Editing a minibinder against Amidohydrolase 2

The target is Amidohydrolase 2 from Sphingomonadaceae.

Target sequence: MSDHGHLLRDIMARLGEIPEPCSISMQSPMTIVEMGLIDDVTISADGKVSVALCLTDTGCVHYMSMTRFIADALTPLDGVTGVEVRQVLDKLWTDDRVQRRAS

Starting binder sequence: GLADFLKSNKYAREYAKDGIAHVRRLVAAAGGDSDDDDDAGVTAEMVFEVVRPAMLTVMAKNGLNAELTDETRDAIYEVIEDVKADQ

Structure prediction before any mutation:
């Protein structure tokens, strides 16, 4: 049918290019992936991608811009038929979500 | 330069728009009723403080010096003014 494993890898690579606009509080510039904002990514059988964001501040003034950047990054990928971005409101972001990079 | 980079960067421009819109909403909520100036009560400093984290992050992810120096501050103010003028 479809190999969503490759698509998921491509999705995560594309998301990893988007600068996280509030990461200065960690004194380290991060992407939305490195900052642990991506709570879940699901891909439907017909290729609809849903990205759930767990933001550091639910009132983030940049939320809509991030939503647009995510949609613009993922829509061109082969197998993607639609992109939905939503905010997770029932859990809190914590610093243990940050992805450490091996050097 | 640094200002030219920020003015042409899609992330920097959209994040600057967010800060300008946010500050305009705060000022409107505080009863800004001057009819002569769309910028009444909106200062570059207010917008700078909202967008500073995003601007520094964009610079650093592009291999630029993201330390908050006079040069960096000036560049961030410039992109704010450029985006504001473009609106």
């Amino acid at each position: 049918m479809s190999d969503h494993g490759h698509l998921l890898r491509d999705i995560m690579a594309r998301l990893g290019e988007i600068p996280e606009p509030c990461s200065i509080s960690m004194q380290s510039p991060m992407t939305i992936v490195e900052m642990g904002l991506i709570d879940d990514v699901t891909i439907s059988a017909d290729g609809k991608v849903s990205v759930a964001l767990c933001l550091t501040d639910t009132g983030c003034v940049h939320y809509m811009s991030m939503t647009r950047f995510i949609a613009d990054a993922l829509t061109p990928l082969d197998g993607v038929t639609g992109v939905e971005v939503r905010q997770v409101l029932d859990k809190l972001w914590t610093d243990d979500r940050v992805q450490r990079r091996a050097s | 330069g640094l200002a030219d980079f920020l003015k042409s960067n899609k992330y920097a421009r959209e994040y600057a728009k967010d800060g300008i819109a946010h500050v305009r909403r705060l000022v409107a909520a505080a009863g800004g009723d001057s009819d002569d100036d769309d910028d009444a009560g909106v200062t570059a400093e207010m917008v700078f403080e909202v967008v500073r984290p995003a601007m520094l992050t964009v610079m650093a992810k592009n291999g630029l010096n993201a330390e908050l120096t006079d040069e960096t501050r000036d560049a961030i103010y410039e992109v704010i003014e450029d985006v504001k003028a473009d609106q």

All structures and outcomes described here are computed predictions for the binding interface, not measurements.

Round 1. What does K10M+K61F, in binder helices 2 and 3, do to the starting design? Result: predicted binding is reduced. M10 rests against target F69, as K10 did. F61 gives up the lysine's salt bridge to target E34, keeps target P29 and adds P19 and T31. Binder T57 gains hydrogen bonds to the target backbone at P21 and I24, while binder V58 loses target P19. The ring may crowd its neighbours, but the two edits cannot be separated. The starting design remains the running best.

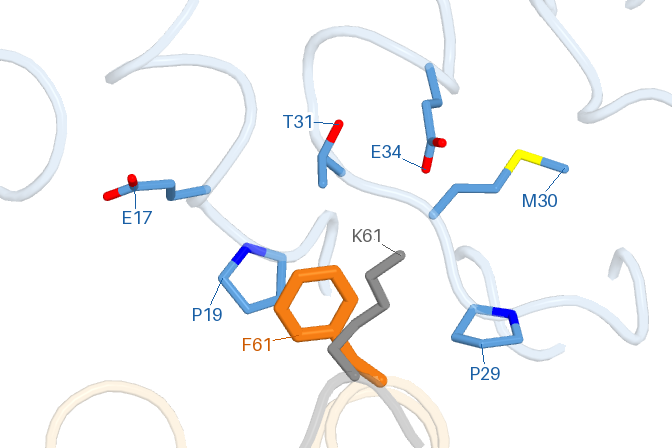
K61F near target P19, P29, T31 and E34, with the old side chain gray, the new one orange and target residues blue. The close-ups each come from a single predicted structure, whose polar contacts are dashed; a bond that most other predictions lack is treated as absent in the text.

Round 2. How does P53L, in binder helix 3, fare? Result: it leaves predicted binding reduced. The proline only grazes target P21 and C22, whereas leucine lies against target I24. A new hydrophobic contact is not enough here, perhaps because the compact, rigid proline better suits the approach to this target loop. The edit is dropped.

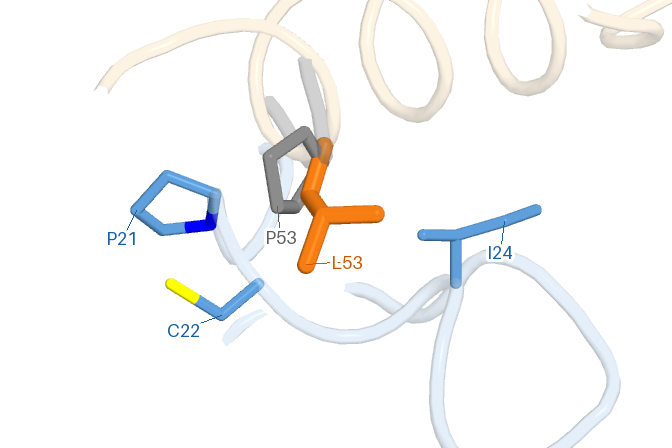
P53L beside target P21, C22 and I24.

Round 3. What happens with K61L, in binder helix 3? Result: predicted binding is improved. The salt bridge to target E34 disappears, and leucine extends the contact with target P29 to P19 and M30. Elsewhere, binder K10 loses touch with target F69. This patch of prolines and methionine seems to favor a nonpolar side chain, and round 1 hints that leucine fits better than phenylalanine. The K61L design becomes the running best.

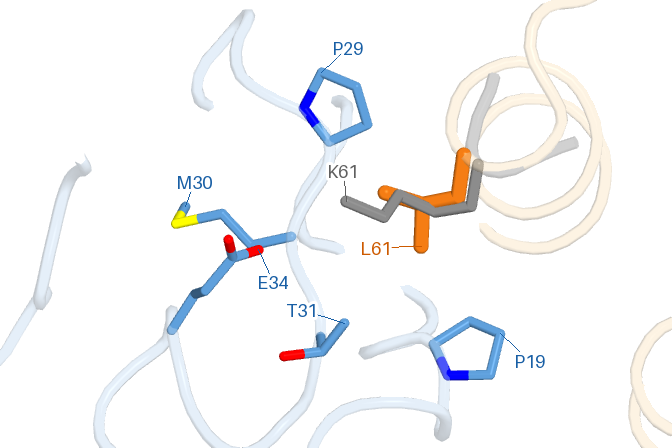
K61L with target P19, P29, M30, T31 and E34.

Round 4. What comes of F48L+V79L, in binder helices 3 and 4? Result: the pair gives improved predicted binding. Neither position holds a steady contact with the target, before or after. Binder K10 meets target F69 again and binder T57 gains target P19, while binder A54 loses a backbone hydrogen bond to target P21 and binder L61 loses target M30. These mixed shifts do not explain the gain, which may come from repacking within the binder. Both edits join the running best.

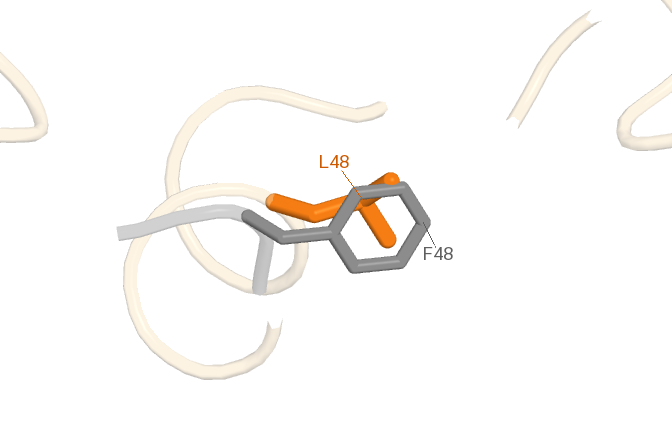
F48L, with no target residue close enough to draw.

Round 5. How does Y11Q+E14R, both in binder helix 2, turn out? Result: predicted binding is sharply reduced. Q11 keeps target P19 and F69 but loses the tyrosine's contact with I18. E14 formed a salt bridge with target R68, and R14 instead puts two positive charges close together. Binder K10 also loses target F69. Lost aromatic packing and charge repulsion could both contribute, and neither edit is kept.

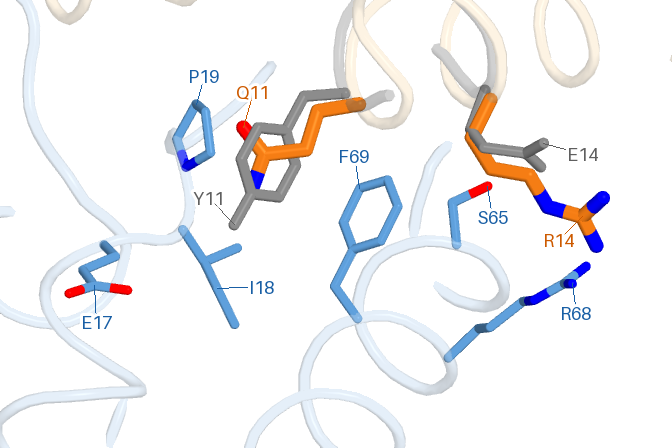
Y11Q+E14R facing target I18, P19, R68 and F69.

Round 6. What is the effect of T57N+N65P, in binder helix 3 and a binder loop? Result: predicted binding is improved. T57 lay against target P19 and P29, while N57 hydrogen-bonds to the target backbone at E20 and S23. Binder P53 and L56 gain target I24, and binder A54 recovers its backbone bond to target P21, though binder A60 loses target P29. Binder position 65 has no steady target contact in either form. An amide suits exposed loop backbone, so N57 is a plausible cause, but it is not tested alone. The running best takes both edits.

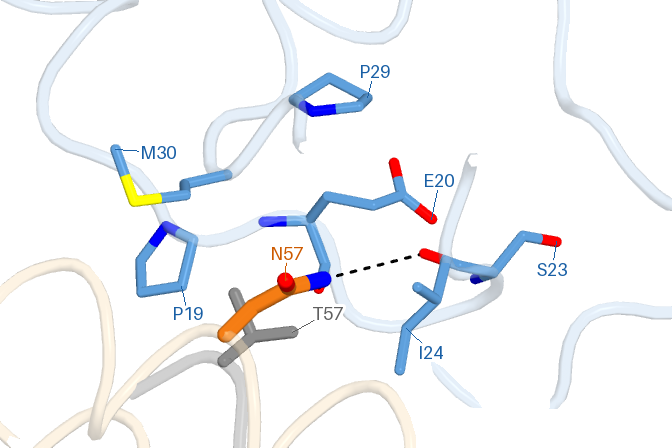
T57N with target P19, E20, S23 and P29.

Round 7. What does D4A do in binder helix 1? Result: predicted binding is essentially unchanged. Neither aspartate nor alanine makes a lasting target contact, so the charge here appears to matter little to the interface. The running best keeps D4.

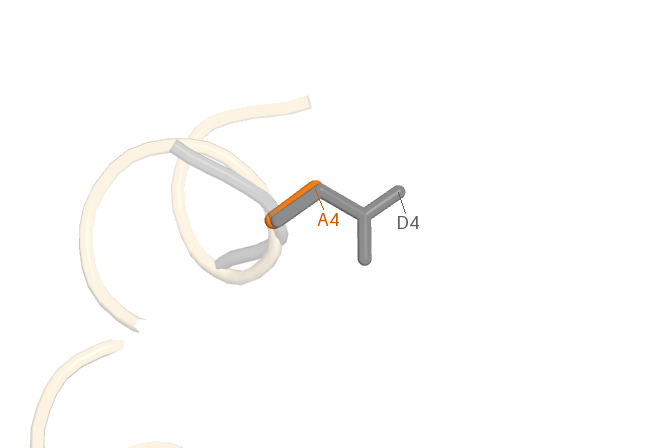
D4A, with no target residue near enough to be shown.

Round 8. How does H22Y, in binder helix 2, compare? Result: it leaves predicted binding about the same. Histidine and tyrosine both lean on target V61, and the larger ring finds no additional partner. Either ring seems adequate, and H22 stays.

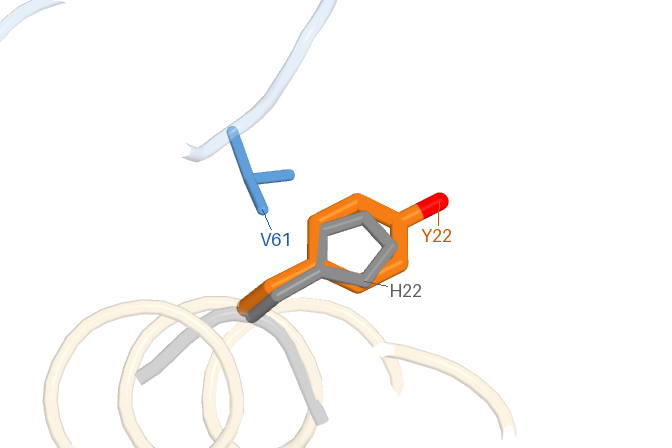
H22Y next to target V61.

Round 9. What follows from D74N+E81R, both in binder helix 4? Result: predicted binding is effectively unchanged. The pair removes one negative charge and reverses another, but neither position engages the target before or after. The edits are not carried forward.

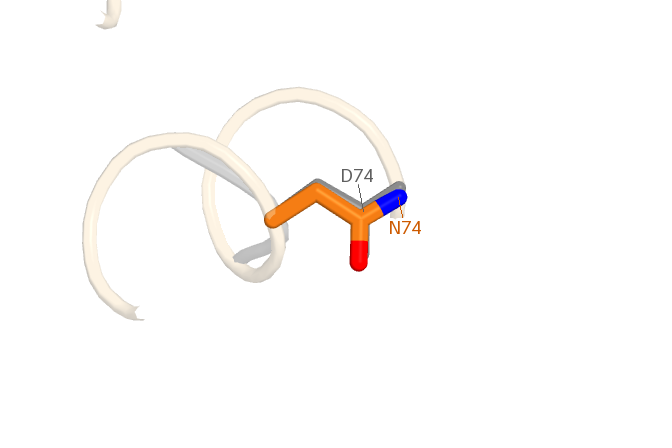
D74N, with no target residue within drawing range.

Round 10. What happens with D18H+L56I, in binder helices 2 and 3? Result: predicted binding is greatly reduced. D18 touched target V61 and H62 and hydrogen-bonded to H62 and S65, and H18 retains only the S65 bond. I56 meets target I24 as leucine did, and the backbone of binder V50 gains a hydrogen bond to target H62. Disruption of the aspartate's network is the likelier cause, although L56I may contribute. Both edits are set aside.

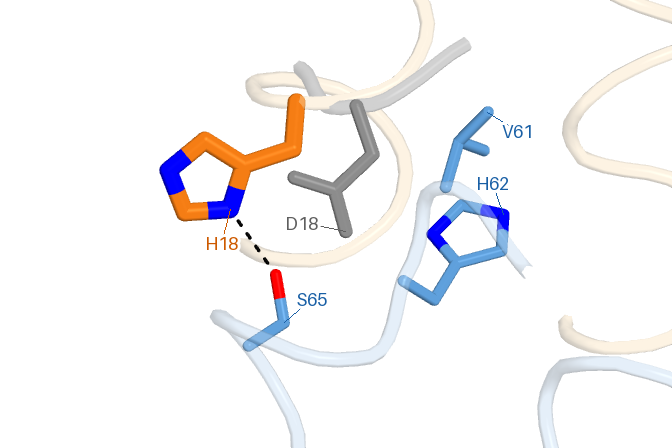
D18H with target V61, H62 and S65.

Round 11. How does G1Q+D35H, at the binder's N-terminus and in one of its loops, fare? Result: predicted binding stays much the same. Old and new residues alike lack steady target contacts, which probably explains the tolerance. The running best stands.

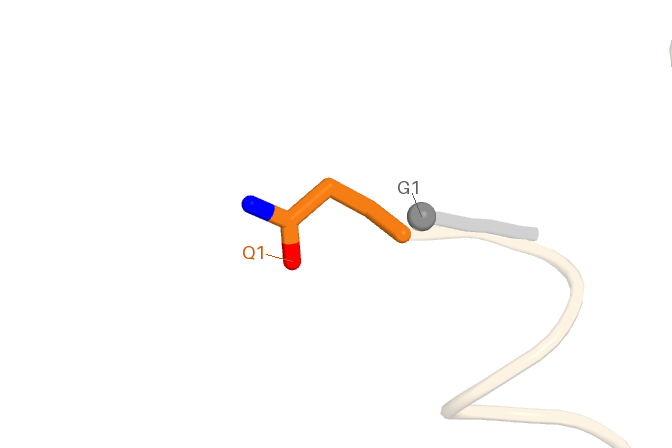
G1Q, with no target residue close enough to appear.

Round 12. What comes of Y11H+V51Y, in binder helices 2 and 3? Result: predicted binding is reduced by a wide margin. Like Q11 in round 5, H11 keeps target P19 and F69 but loses I18. V51 only brushed target H62, and Y51 has no steady target contact. The shared loss suggests that position 11 needs tyrosine's reach and hydrophobic surface, though each replacement comes with a second edit. The pair is dropped.

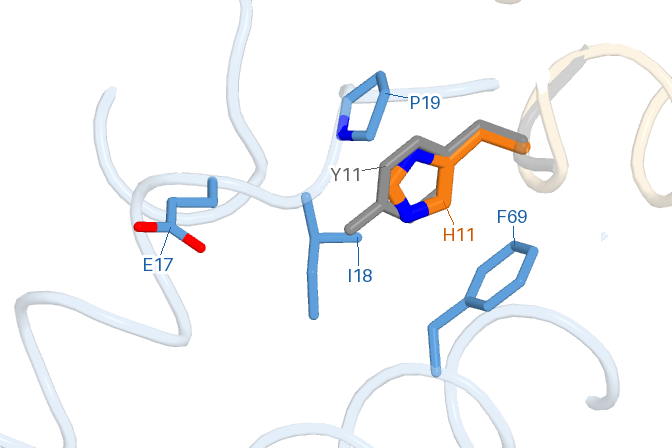
Y11H near target I18, P19 and F69.

Round 13. What does V58W do in binder helix 3? Result: predicted binding is severely reduced. Valine sits against target P19, but the tryptophan variant cannot be placed on the target with confidence, so its contacts are unknown. The indole is probably too large for a space beside a proline that binder Y11, Y15 and L61 also touch. V58 stays.

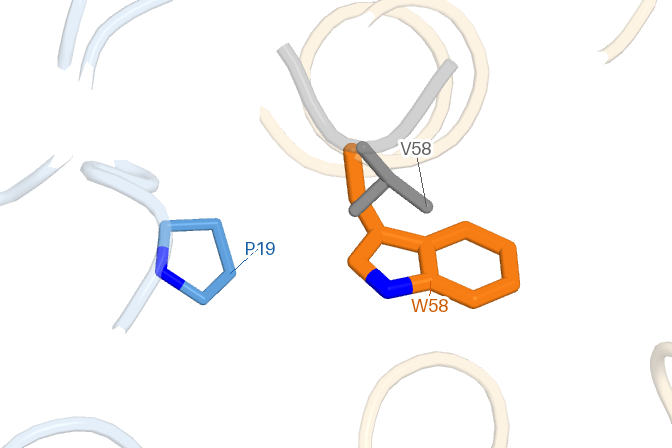
V58W beside target P19.

Round 14. How does P53A+N57T, both in binder helix 3, turn out? Result: this pair leaves predicted binding reduced. P53 lay along target C22, S23 and I24, whereas alanine just skims P21 and S23. T57 returns to target P19 and P29, giving up the backbone bonds to E20 and S23. Binder A54 loses its bond to target P21, binder L56 loses target I24, and binder A60 moves from target M30 to P29. The hold on this loop appears to loosen, through either edit or both, and neither is kept.

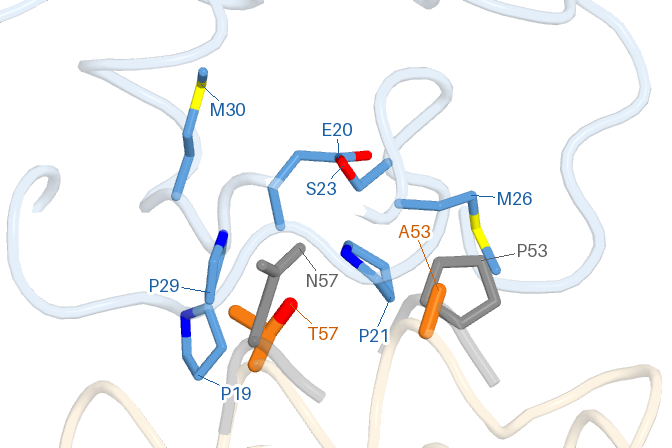
P53A+N57T with target P19, E20, P21, S23 and P29.

Round 15. What is the effect of E49D, in binder helix 3? Result: predicted binding is about unchanged. The side chain shortens but keeps its charge, and neither form holds a target contact. The running best retains E49.

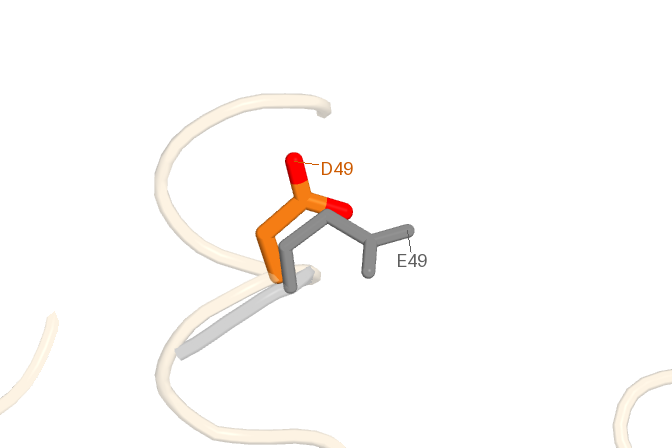
E49D, with no target residue near enough to draw.

Round 16. What follows from V51L+A60N, both in binder helix 3? Result: predicted binding shows no clear change. L51 grazes target H62 just as valine did, and N60 takes over alanine's contact with target M30. Both positions seem to accept a modest increase in size without benefit, and the edits are not adopted.

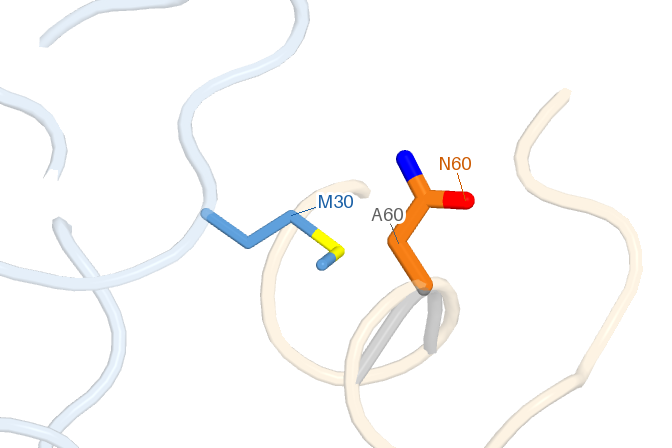
A60N next to target M30.

Round 17. What happens with Y15K+A54I, in binder helices 2 and 3? Result: predicted binding is drastically reduced, and the modelled placement of the binder becomes unreliable. In the running best, Y15 hydrogen-bonds to the backbone of target P19 and touches P21, H62, S65 and F69. A54 sits against target P21, with a hydrogen bond between their backbones. Lysine probably cannot replace the ring, and isoleucine may obstruct that close approach. Either could account for the loss, and both are discarded.

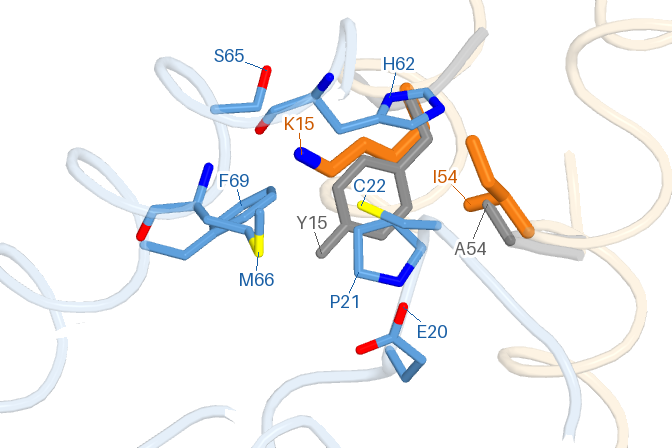
Y15K+A54I laid onto the earlier design's pose, with target P21, H62, S65 and F69.

Round 18. How does N57R, in binder helix 3, fare? Result: predicted binding is reduced. Arginine keeps the backbone bond to target E20, exchanges the one to S23 for S25, forms a salt bridge with E20 and touches M30. However, binder P53 loses target C22 and S23, and binder A54 loses its backbone bond to target P21. The long side chain seems to win its contacts at the expense of its neighbours' fit. N57 stays.

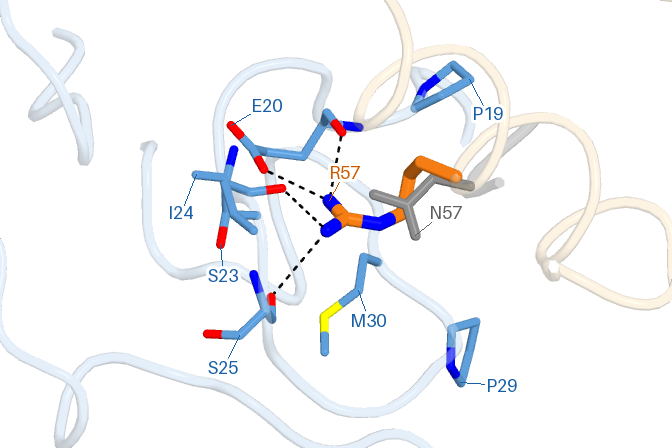
N57R with target E20, S23, S25 and M30.

Round 19. What does P53L+E81D, in binder helices 3 and 4, do? Result: predicted binding is strongly reduced. L53 keeps target S23 and I24 but loses the proline's contact with C22, and binder D18 loses target V61. Position 81 has no steady target contact with either residue. Since P53L alone was unfavorable in round 2, it is the likelier cause, although E81D may add to the loss. The running best is left as it is.

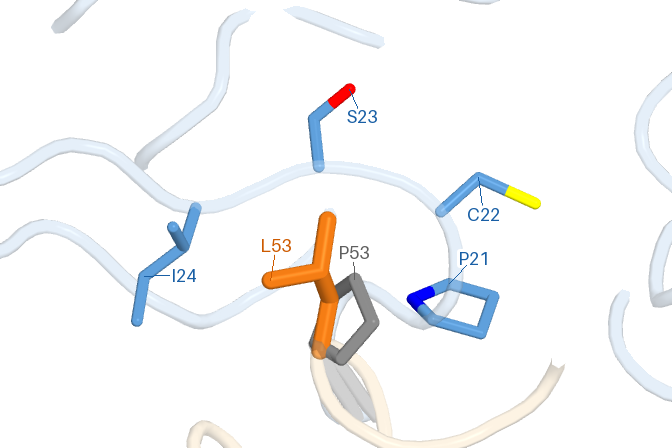
P53L with target P21, C22, S23 and I24.

The best design overall comes from round 6 and carries F48L+T57N+K61L+N65P+V79L. Its predicted binding is greatly improved over the start, and its interface is modelled with confidence.

Final binder sequence: GLADFLKSNKYAREYAKDGIAHVRRLVAAAGGDSDDDDDAGVTAEMVLEVVRPAMLNVMALNGLPAELTDETRDAIYELIEDVKADQ

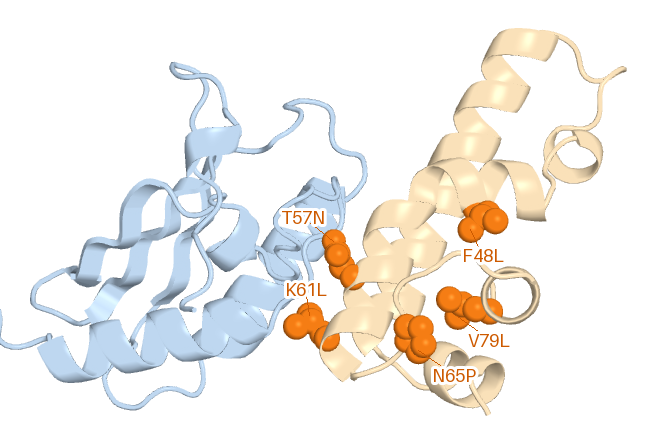
The whole final complex, with the target pale blue, the binder pale orange and side chains that differ from the start as orange spheres.

What does this target want from a binder? On binder helix 2, the predictions favor tyrosines at 11 and 15, covering target I18, P19, P21 and F69 between them. They also favor acidic side chains, with E14 paired to target R68 and D18 hydrogen-bonded to target H62 and S65. This evidence comes from paired edits, so the share of each position is uncertain. At the margins, binder K10 meets target F69, and either histidine or tyrosine at binder position 22 covers target V61.

On binder helix 3, the predictions favor a close fit to the target loop from P19 to T31. That means proline at 53, a small residue at 54, and asparagine at 57 to bond with the target backbone. Moderately sized aliphatic residues complete the fit: L56 on target I24, V58 on target P19, and L61 on target P19, M30 and T31. Binder L48, L79 and P65 belong to favorable pairs of edits but have no steady target contacts, while the other edits confined to positions off the interface make little difference.

The predictions argue against tryptophan at binder position 58, leucine at 53 and arginine at 57, and less directly against phenylalanine at 61 or a positive charge facing target R68. A new contact or salt bridge appears to be a poor trade when it disturbs the fit along the target loop.